The target is an acylphosphatase from Chlamydiota.

Target sequence: MKEIIQLHAVFKGNVQGVFFRQHIKEYAEKLNVKGYVKNLKNGSVEMIAISDKQTLQTLLDQIIKKPGQGSISNIEKNYSKQNLKKFENFEILY

Starting minibinder sequence: MSRVEIARELGRELRREASGINSPKLKRMFKEMGQALKELVRASRALERGEPGASEEAVARAARRFEQAFDKTAREVLRLLRQ

This is the structural model for those sequences.
């Protein structure tokens, strides 16, 4: 039985201007993960991802191993099990 | 995919989503986005050909300018679609 949880991640580094959000969306869609990614004003990228923990770990591992044209210097992560937001798909927010 | 290929696809998709919207502001935003794409293509080709003054930094700057223009245009498209 797989419990659905939320991952809130903030990616730091050279992650804007390199189509990083599009890269993440591709991985999330392949894993059927719901949520969003968004560029933040401070130059970082925010992700909310909803799935079971193993799938979320797989998503993060793929992003870290192959960040596309960018580079990740740090990731701030927080997992939540309660009051989960509901999403129909995985979207880029502007 | 290369940055040029990604940028072209993003532009095509956004234009499809905006099909039927008649907004002078949006038309100007698409024109600016198109110019940013042309600059990205020029910078990328210059680097591939080894032209004097070409650099990875120039391509990266052009890609960032395109991404910023795309984000502004996408925000406006979404705003208009919700009216």
């Amino acid at each position: 039985m797989k419990e659905i949880i939320q991952l809130h991640a903030v990616f730091k580094g050279n992650v804007q201007g390199v189509f990083f959000r599009q890269h993440i969306k591709e991985y999330a869609e392949k894993l059927n993960v719901k949520g969003y990614v968004k560029n933040l004003k401070n130059g970082s990228v925010e992700m909310i991802a909803i799935s079971d923990k193993q799938t979320l770990q797989t998503l993060l591992d793929q992003i870290i191993k192959k960040p596309g044209q960018g580079s990740i210097s740090n990731i701030e992560k927080n997992y939540s099990k309660q009051n989960l937001k509901k999403f129909e798909n995985f979207e880029i927010l502007y | 995919m290369s940055r040029v290929e990604i940028a072209r696809e993003l532009g095509r998709e956004l234009r499809r989503e905006a099909s039927g919207i008649n907004s002078p502001k949006l038309k100007r935003m698409f024109k600016e986005m198109g110019q940013a794409l042309k600059e990205l293509v020029r910078a990328s080709r210059a680097l591939e050909r080894g032209e004097p003054g070409a650099s990875e930094e120039a391509v990266a700057r052009a890609a960032r300018r395109f991404e910023q223009a795309f984000d502004k245009t996408a925000r406006e498209v979404l705003r208009l679609l919700r009216q």

Every structure and binding outcome described here is a computer prediction, not a measurement.

The first step is R3Y/I6E, in the binder's first helix. Arg3 rests against the target's Phe19 and Gln69, and Ile6 also meets Phe19. Computed binding stays about level, so the starting sequence remains the working design. Tyr3 keeps both neighbours and adds the target's Val18, while Glu6 stays on Phe19 and hydrogen-bonds to the target's His23. Extra contacts do not always bring a predicted gain.

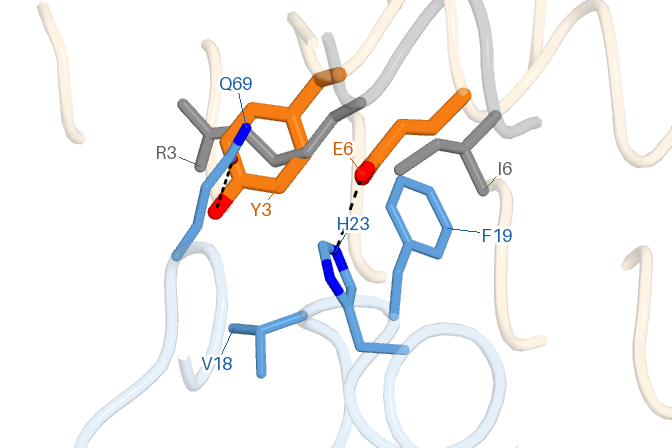
R3Y/I6E, with old side chains in gray, new ones in orange, and target residues Val18, Phe19, His23 and Gln69 in blue. Throughout, dashed lines are the polar contacts of just the one model drawn; the text follows the consensus of the predictions, so the two can differ.

Q35R changes a glutamine in the binder's second helix that has no lasting contact with the target. The swap is predicted to be neutral and is not kept. Arg35 finds no partner either, which probably explains why the added charge matters so little.

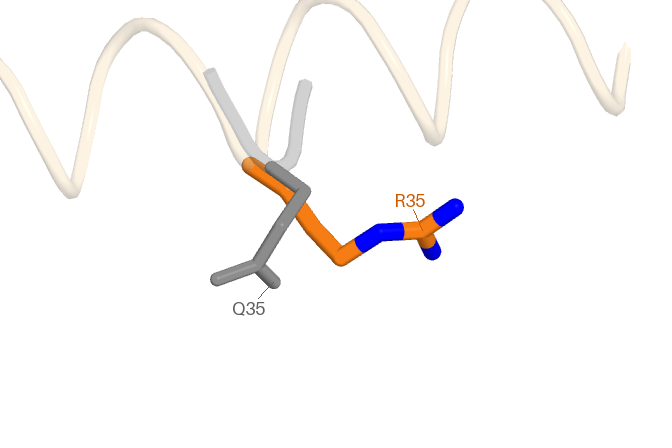
Q35R, with no target residue near enough to be drawn.

A63E/R64N/E67L/D71L alters the binder's third helix. Ala63 grazes the target's Gly17 and Phe19, and Arg64 lies against Gly17. The binder's Glu67 hydrogen-bonds to the backbone of those two loop residues and forms a salt bridge with the target's Arg21. Its neighbour Asp71 pairs with the same arginine and touches the target's Tyr94.

Computed binding goes down sharply, and the variant is dropped. It cannot be placed reliably on the target, so there are no new contacts to read. Leucine side chains offer neither charge nor hydrogen bonds, making the loss of the two acids a likely cause, though the swaps cannot be separated.

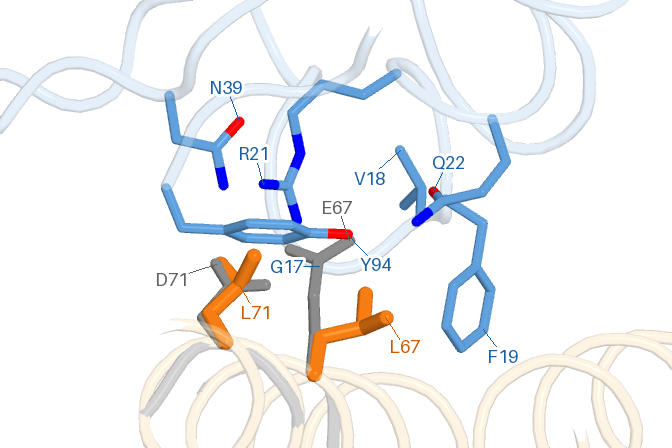
E67L/D71L overlaid on the earlier pose, with target residues including Gly17, Phe19, Arg21 and Tyr94.

F70Y/D71E replaces two binder residues that lean on the target's Tyr94, with Asp71 also bridging to the target's Arg21. The pair is predicted to be strongly deleterious and is discarded, with no trustworthy bound arrangement. Both swaps are chemically modest, one adding a hydroxyl and the other lengthening an acid by a carbon. Geometry may therefore matter here as well as charge, but either swap could be responsible.

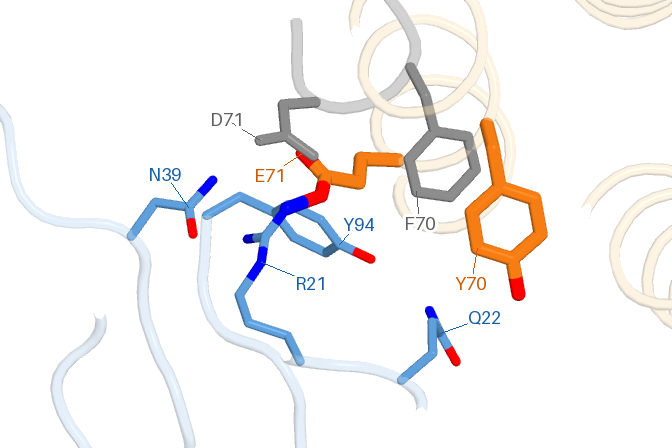
F70Y/D71E beside target residues Arg21, Gln22, Asn39 and Tyr94.

In R3V/E67W, the binder exchanges the arginine beside the target's Phe19 and Gln69, and the glutamate that holds the target's loop backbone and Arg21. The result is far inferior by the score and is set aside. Its position on the target is uncertain. Tryptophan is bulky and cannot accept hydrogen bonds as a carboxylate does, so E67W is the likelier cause, although R3V may contribute.

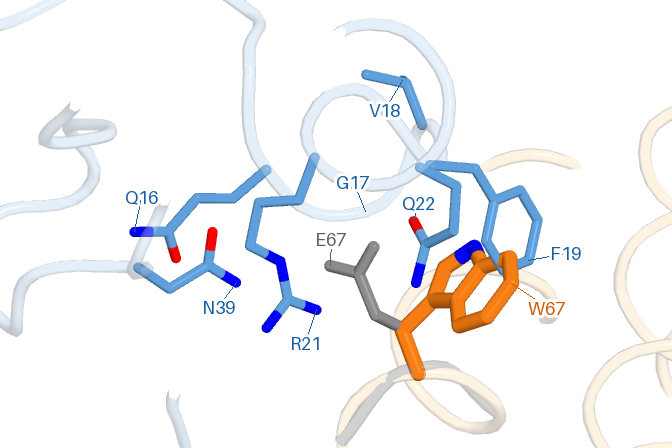
E67W overlaid on the earlier pose, with target residues including Gly17, Val18, Phe19 and Arg21.

R75Y acts on a binder arginine that lies against the target's Tyr94. This swap is predicted to be harmful, so Arg75 stays. No dependable complex emerges to show why. Perhaps a flexible, charged side chain settles beside that ring in a way a stiffer tyrosine cannot.

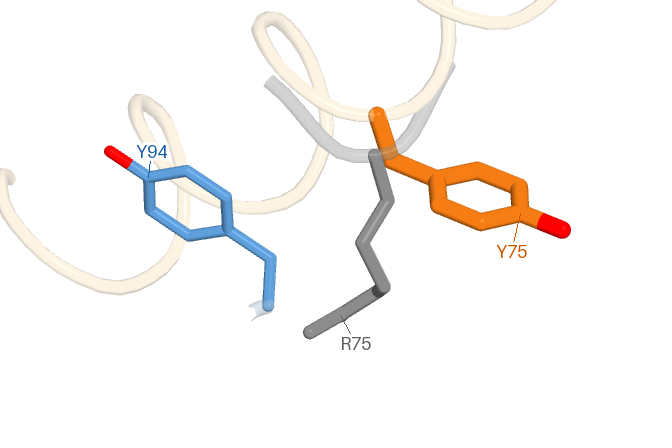
R75Y next to the target's Tyr94.

Next comes E9M, at a first-helix glutamate with no stable partner on the target. Computed binding hardly moves, and the working design is unchanged. Met9 makes no lasting contact either, so trading a charge for a hydrophobic chain seems to offer little in this setting.

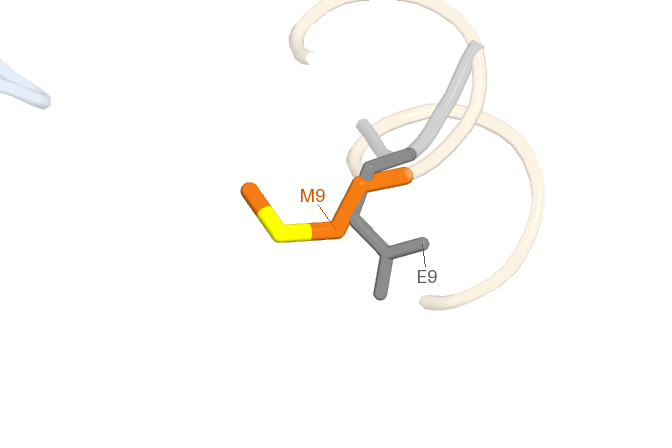
E9M, with no target residue close enough to show.

D71R reverses the charge of the binder aspartate that meets the target's Arg21 and Tyr94. Computed binding falls steeply, and the swap is rejected. There is no credible placement to inspect, but this single change shows that position 71 matters in its own right. A plausible reading is that it removes a salt bridge and puts a long, positive side chain next to the positive Arg21.

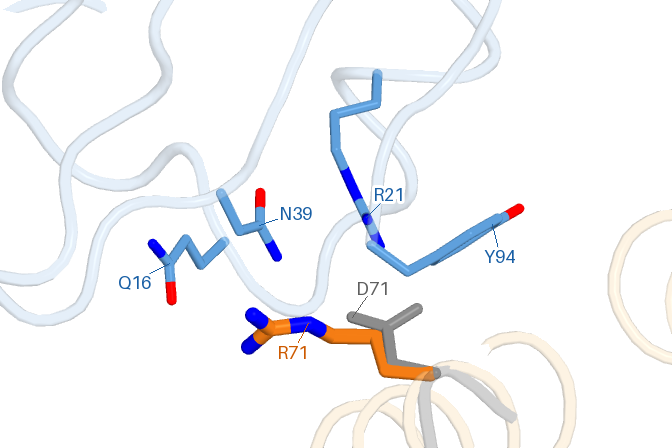
D71R overlaid on the earlier pose, with target residues Gln16, Arg21, Asn39 and Tyr94.

L10V/A60S/E67Y/A74L spans two binder helices. Leu10 touches the target's Phe19 and Gln22, Ala60 skims its Gly17, Glu67 holds its loop backbone and Arg21, and Ala74 sits against its Tyr94. By the score this variant is far inferior, and it is not kept. Its binding mode is unresolved. Losing the Glu67 carboxylate is again a reasonable suspect, though a larger residue at 74 could also crowd Tyr94.

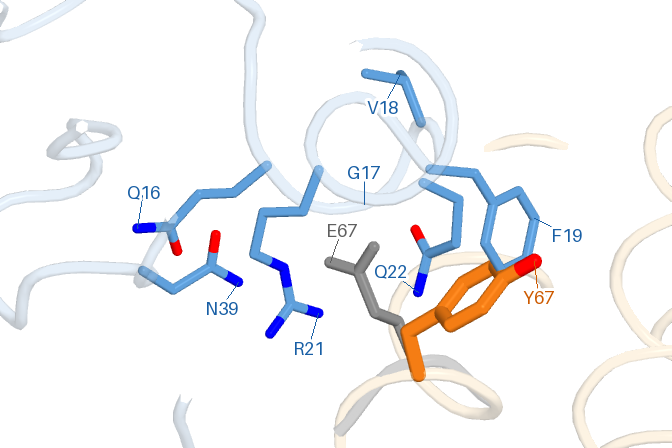
E67Y overlaid on the earlier pose, with target residues including Gly17, Phe19, Arg21 and Gln22.

L10T/F66L changes two binder residues that flank the target's Phe19, with Leu10 also reaching the target's Gln22. The pair is predicted to be harmless, but brings no gain and is left behind. Leu66 still meets Phe19, whereas Thr10 only brushes Gln22. Elsewhere, the binder's Glu13 gains a salt bridge to the target's Lys25, and its Glu67 settles against Phe19. These additions may offset the lost packing.

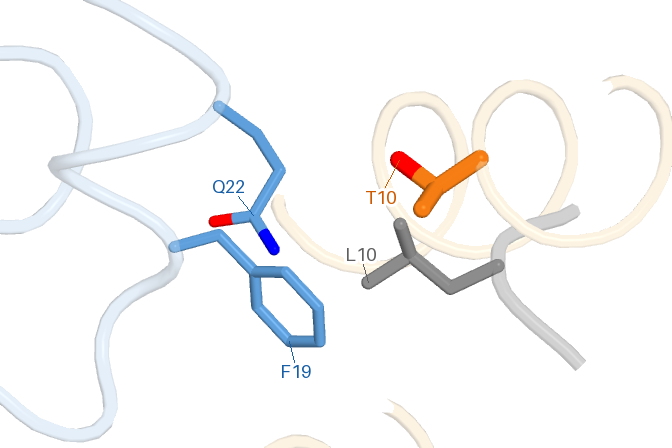
L10T with target residues Phe19 and Gln22.

A60R puts a long side chain in place of a binder alanine that just reaches the target's Gly17. The predicted effect is neutral, and the working design keeps its alanine. Arg60 extends toward the target's Asn14, Gly17 and Val18, but the contacts are glancing, presumably too light to matter.

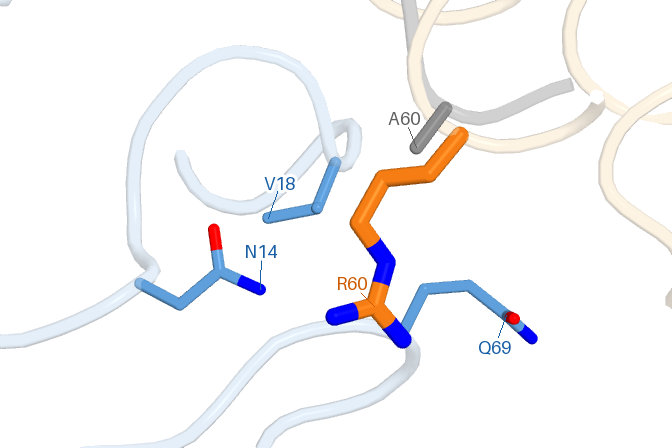
A60R with target residues Asn14, Val18 and Gln69.

R3A/I6R/R64E/F70D reaches across the binder's face. Arg3 and Ile6 share the target's Phe19, Arg3 also meets its Gln69, Arg64 lies on its Gly17, and Phe70 on its Tyr94. Computed binding goes down, and none of the swaps is retained. The complex is too uncertain to interpret. Putting charges at two hydrophobic contact positions may be costly, but no single swap can be blamed.

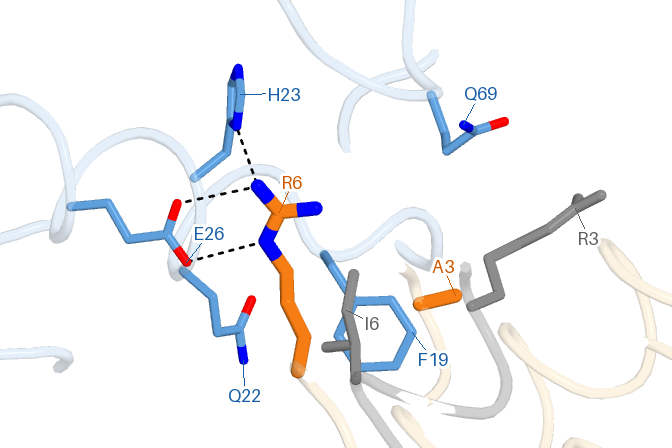
R3A/I6R with target residues Phe19, Gln22, His23, Glu26 and Gln69.

A60R/F66Y combines swaps at the binder's Ala60, which skims the target's Gly17, and Phe66, which rests on the target's Phe19. Together they are predicted to be beneficial, and this variant becomes the working design. Tyr66 stays on Phe19, Arg60 lightly touches the target's Asn14, Gln16 and Val18, and the binder's Arg64 leaves Gly17. Since A60R alone is neutral, the tyrosine appears to matter, by itself or together with the arginine. The contacts do not reveal what its hydroxyl adds.

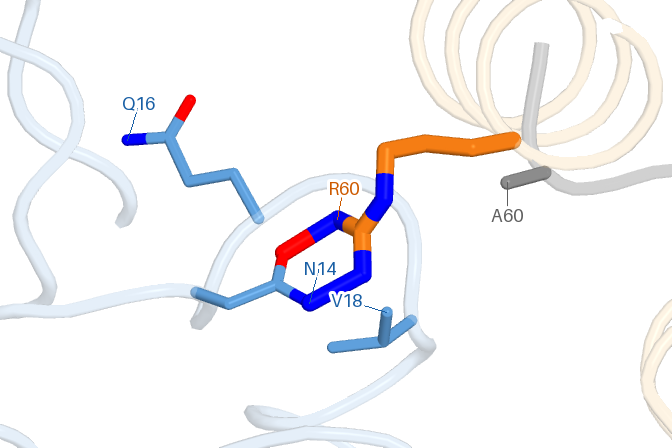
A60R with target residues Asn14, Gln16 and Val18.

The following step is M1R/E9M/K27R/F70H. The binder's Met1 grazes the target's Gln69, its Glu9 and Lys27 have no regular partners, and its Phe70 leans on the target's Tyr94. Computed binding goes up, and all four swaps join the working design.

Arg1 now forms a salt bridge with the target's Glu26, Met9 lies against the target's Gln22, and His70 keeps a ring on Tyr94, while Arg27 remains unengaged. The binder's Ile6, Ala63 and Arg64 also pick up contacts with the target's Gln22, Phe19 and Gly17, respectively. The new charge pair and broader packing could both help. E9M was neutral alone in the starting sequence, so the credit stays with the combination.

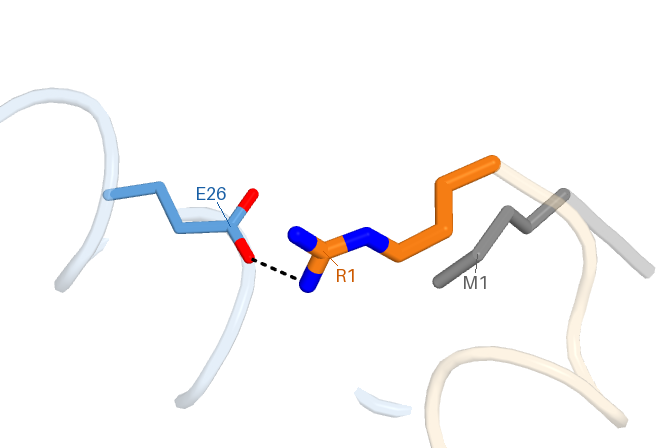
M1R with the target's Glu26.

D71W places a large aromatic residue where the binder's aspartate pairs with the target's Arg21 and touches its Tyr94. The swap is predicted to be very harmful, and Asp71 is retained. No reliable docking remains. Because tryptophan is uncharged, repulsion cannot be the whole story at this position. Loss of a short, well-placed acid fits every replacement seen so far.

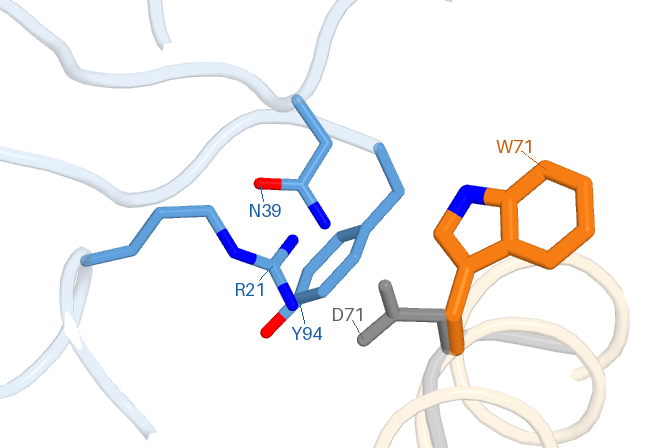
D71W overlaid on the earlier pose, with target residues Arg21, Asn39 and Tyr94.

I6E/M9R/E13R/R60K redistributes charge on the binder. In the working design, Ile6 meets the target's Phe19 and Gln22, Met9 also meets Gln22, Glu13 has no consistent partner, and Arg60 brushes the target's Gly17. The variant is inferior by the score and is not adopted.

Glu6 stays on Phe19 and hydrogen-bonds to the target's His23, while Arg9 and Arg13 form salt bridges with the target's Glu26 and Glu29. However, Arg13 sits near the target's positive Lys25, and Lys60 holds nothing. The binder's Arg1 also loses Glu26, and its Arg3 leaves Phe19. The new charge pairs apparently fail to repay the repulsion and lost contacts.

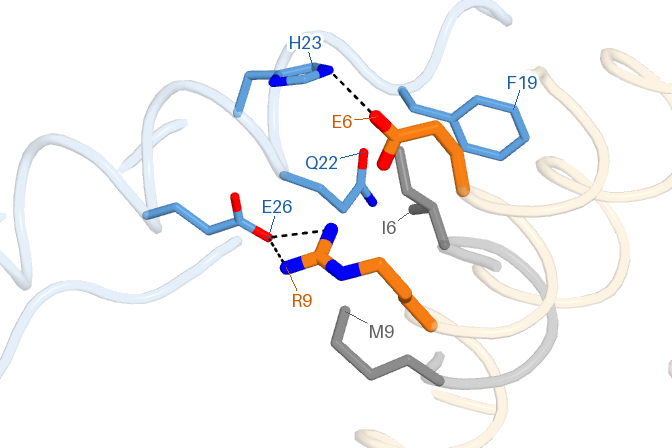
I6E/M9R with target residues Phe19, Gln22, His23 and Glu26.

A63V enlarges a binder alanine that sits against the target's Phe19. It is predicted to be helpful and enters the working design. Val63 keeps Phe19 and also reaches the target's Val18. This gain belongs to one swap, and the likely reason is that two extra methyl groups fill space beside a hydrophobic stretch of the loop.

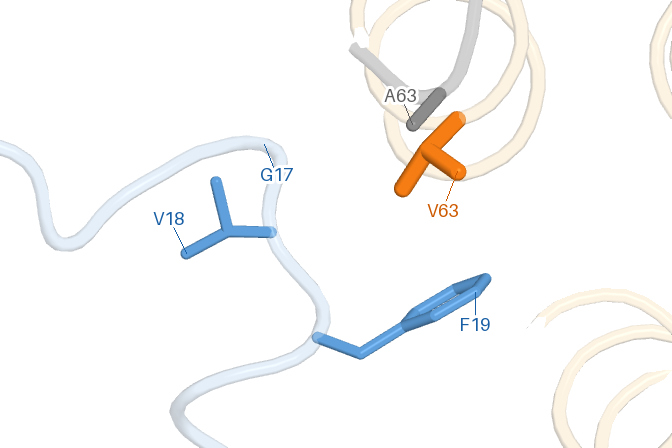
A63V with target residues Gly17, Val18 and Phe19.

L10M/H70I changes the binder's Leu10, which touches the target's Phe19 and Gln22, and His70, which touches the target's Tyr94. Computed binding drops, so the working design stands. Met10 preserves both of leucine's contacts, but Ile70 has no stable hold on the target. This suggests that a branched aliphatic chain meets Tyr94 less well than a flat ring, though a cost from methionine cannot be excluded.

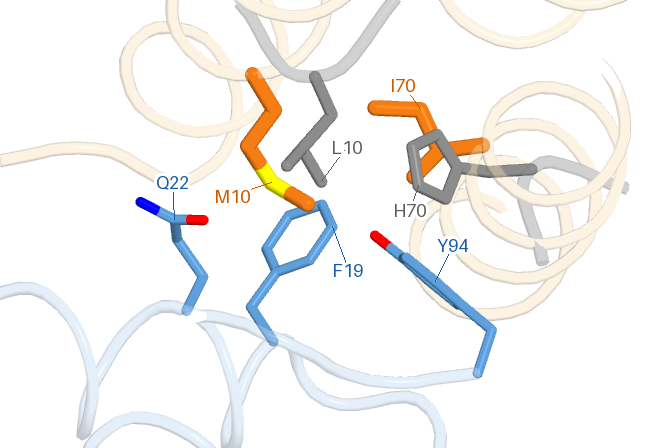
L10M/H70I with target residues Phe19, Gln22 and Tyr94.

D71P/A74G replaces two binder residues next to the target's Tyr94, including the aspartate that pairs with the target's Arg21. The combination is predicted to be severely deleterious and is discarded. It yields no convincing bound structure. Besides removing the acid, it introduces proline and glycine, both of which tend to destabilize helices and may disturb this one.

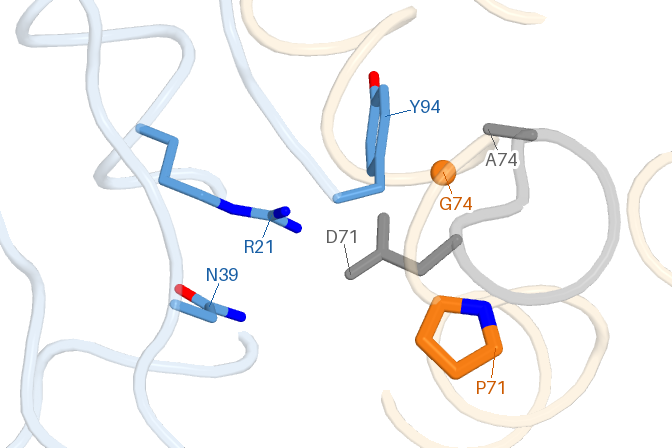
D71P/A74G overlaid on the earlier pose, with target residues Arg21, Asn39 and Tyr94.

The best design overall carries M1R/E9M/K27R/A60R/A63V/F66Y/F70H. It is far superior to the start by the score, and its interface is predicted with confidence.

Final sequence: RSRVEIARMLGRELRREASGINSPKLRRMFKEMGQALKELVRASRALERGEPGASEEAVRRAVRRYEQAHDKTAREVLRLLRQ

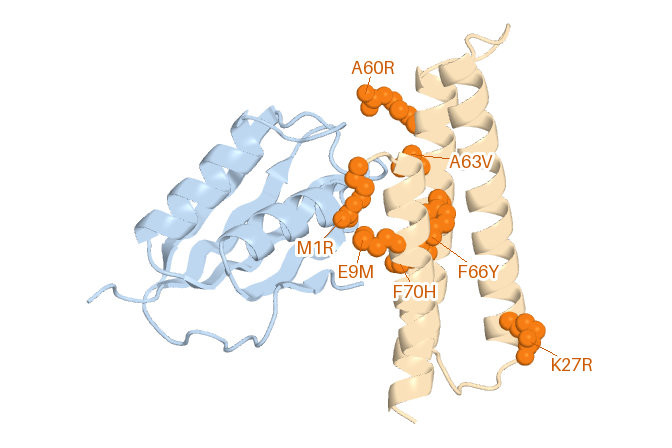
The whole final complex, with the target in pale blue, the binder in pale orange, and side chains that differ from the start as orange spheres.

Against this target, the predictions favor two acids on the binder's third helix: Glu67, which engages the backbone of the target's Gly17 and Phe19 along with Arg21, and Asp71, which shares that arginine. Every variant that replaces either loses much of its computed binding. The evidence is direct for Asp71, whereas Glu67 changes only alongside other residues.

Around those acids, the predictions favor close packing. The binder's Arg3, Ile6, Leu10, Val63 and Tyr66 surround the target's Phe19, with valine preferred over alanine at 63 and some tolerance for change at 3, 6, 10 and 66. The target's Tyr94 is best served in these models by histidine or phenylalanine at binder position 70, alanine at 74 and arginine at 75. At the edges of the final model, the binder's Arg1 pairs with the target's Glu26, Met9 rests on the target's Gln22, and Arg60 hydrogen-bonds to the backbone of the target's Gln69, though none is shown to help alone.

The predictions argue against bulky or positive replacements for the acids, tyrosine at 75, and probably helix-breaking residues near Tyr94. They also suggest caution with new salt bridges that come at the expense of existing contacts or bring like charges together.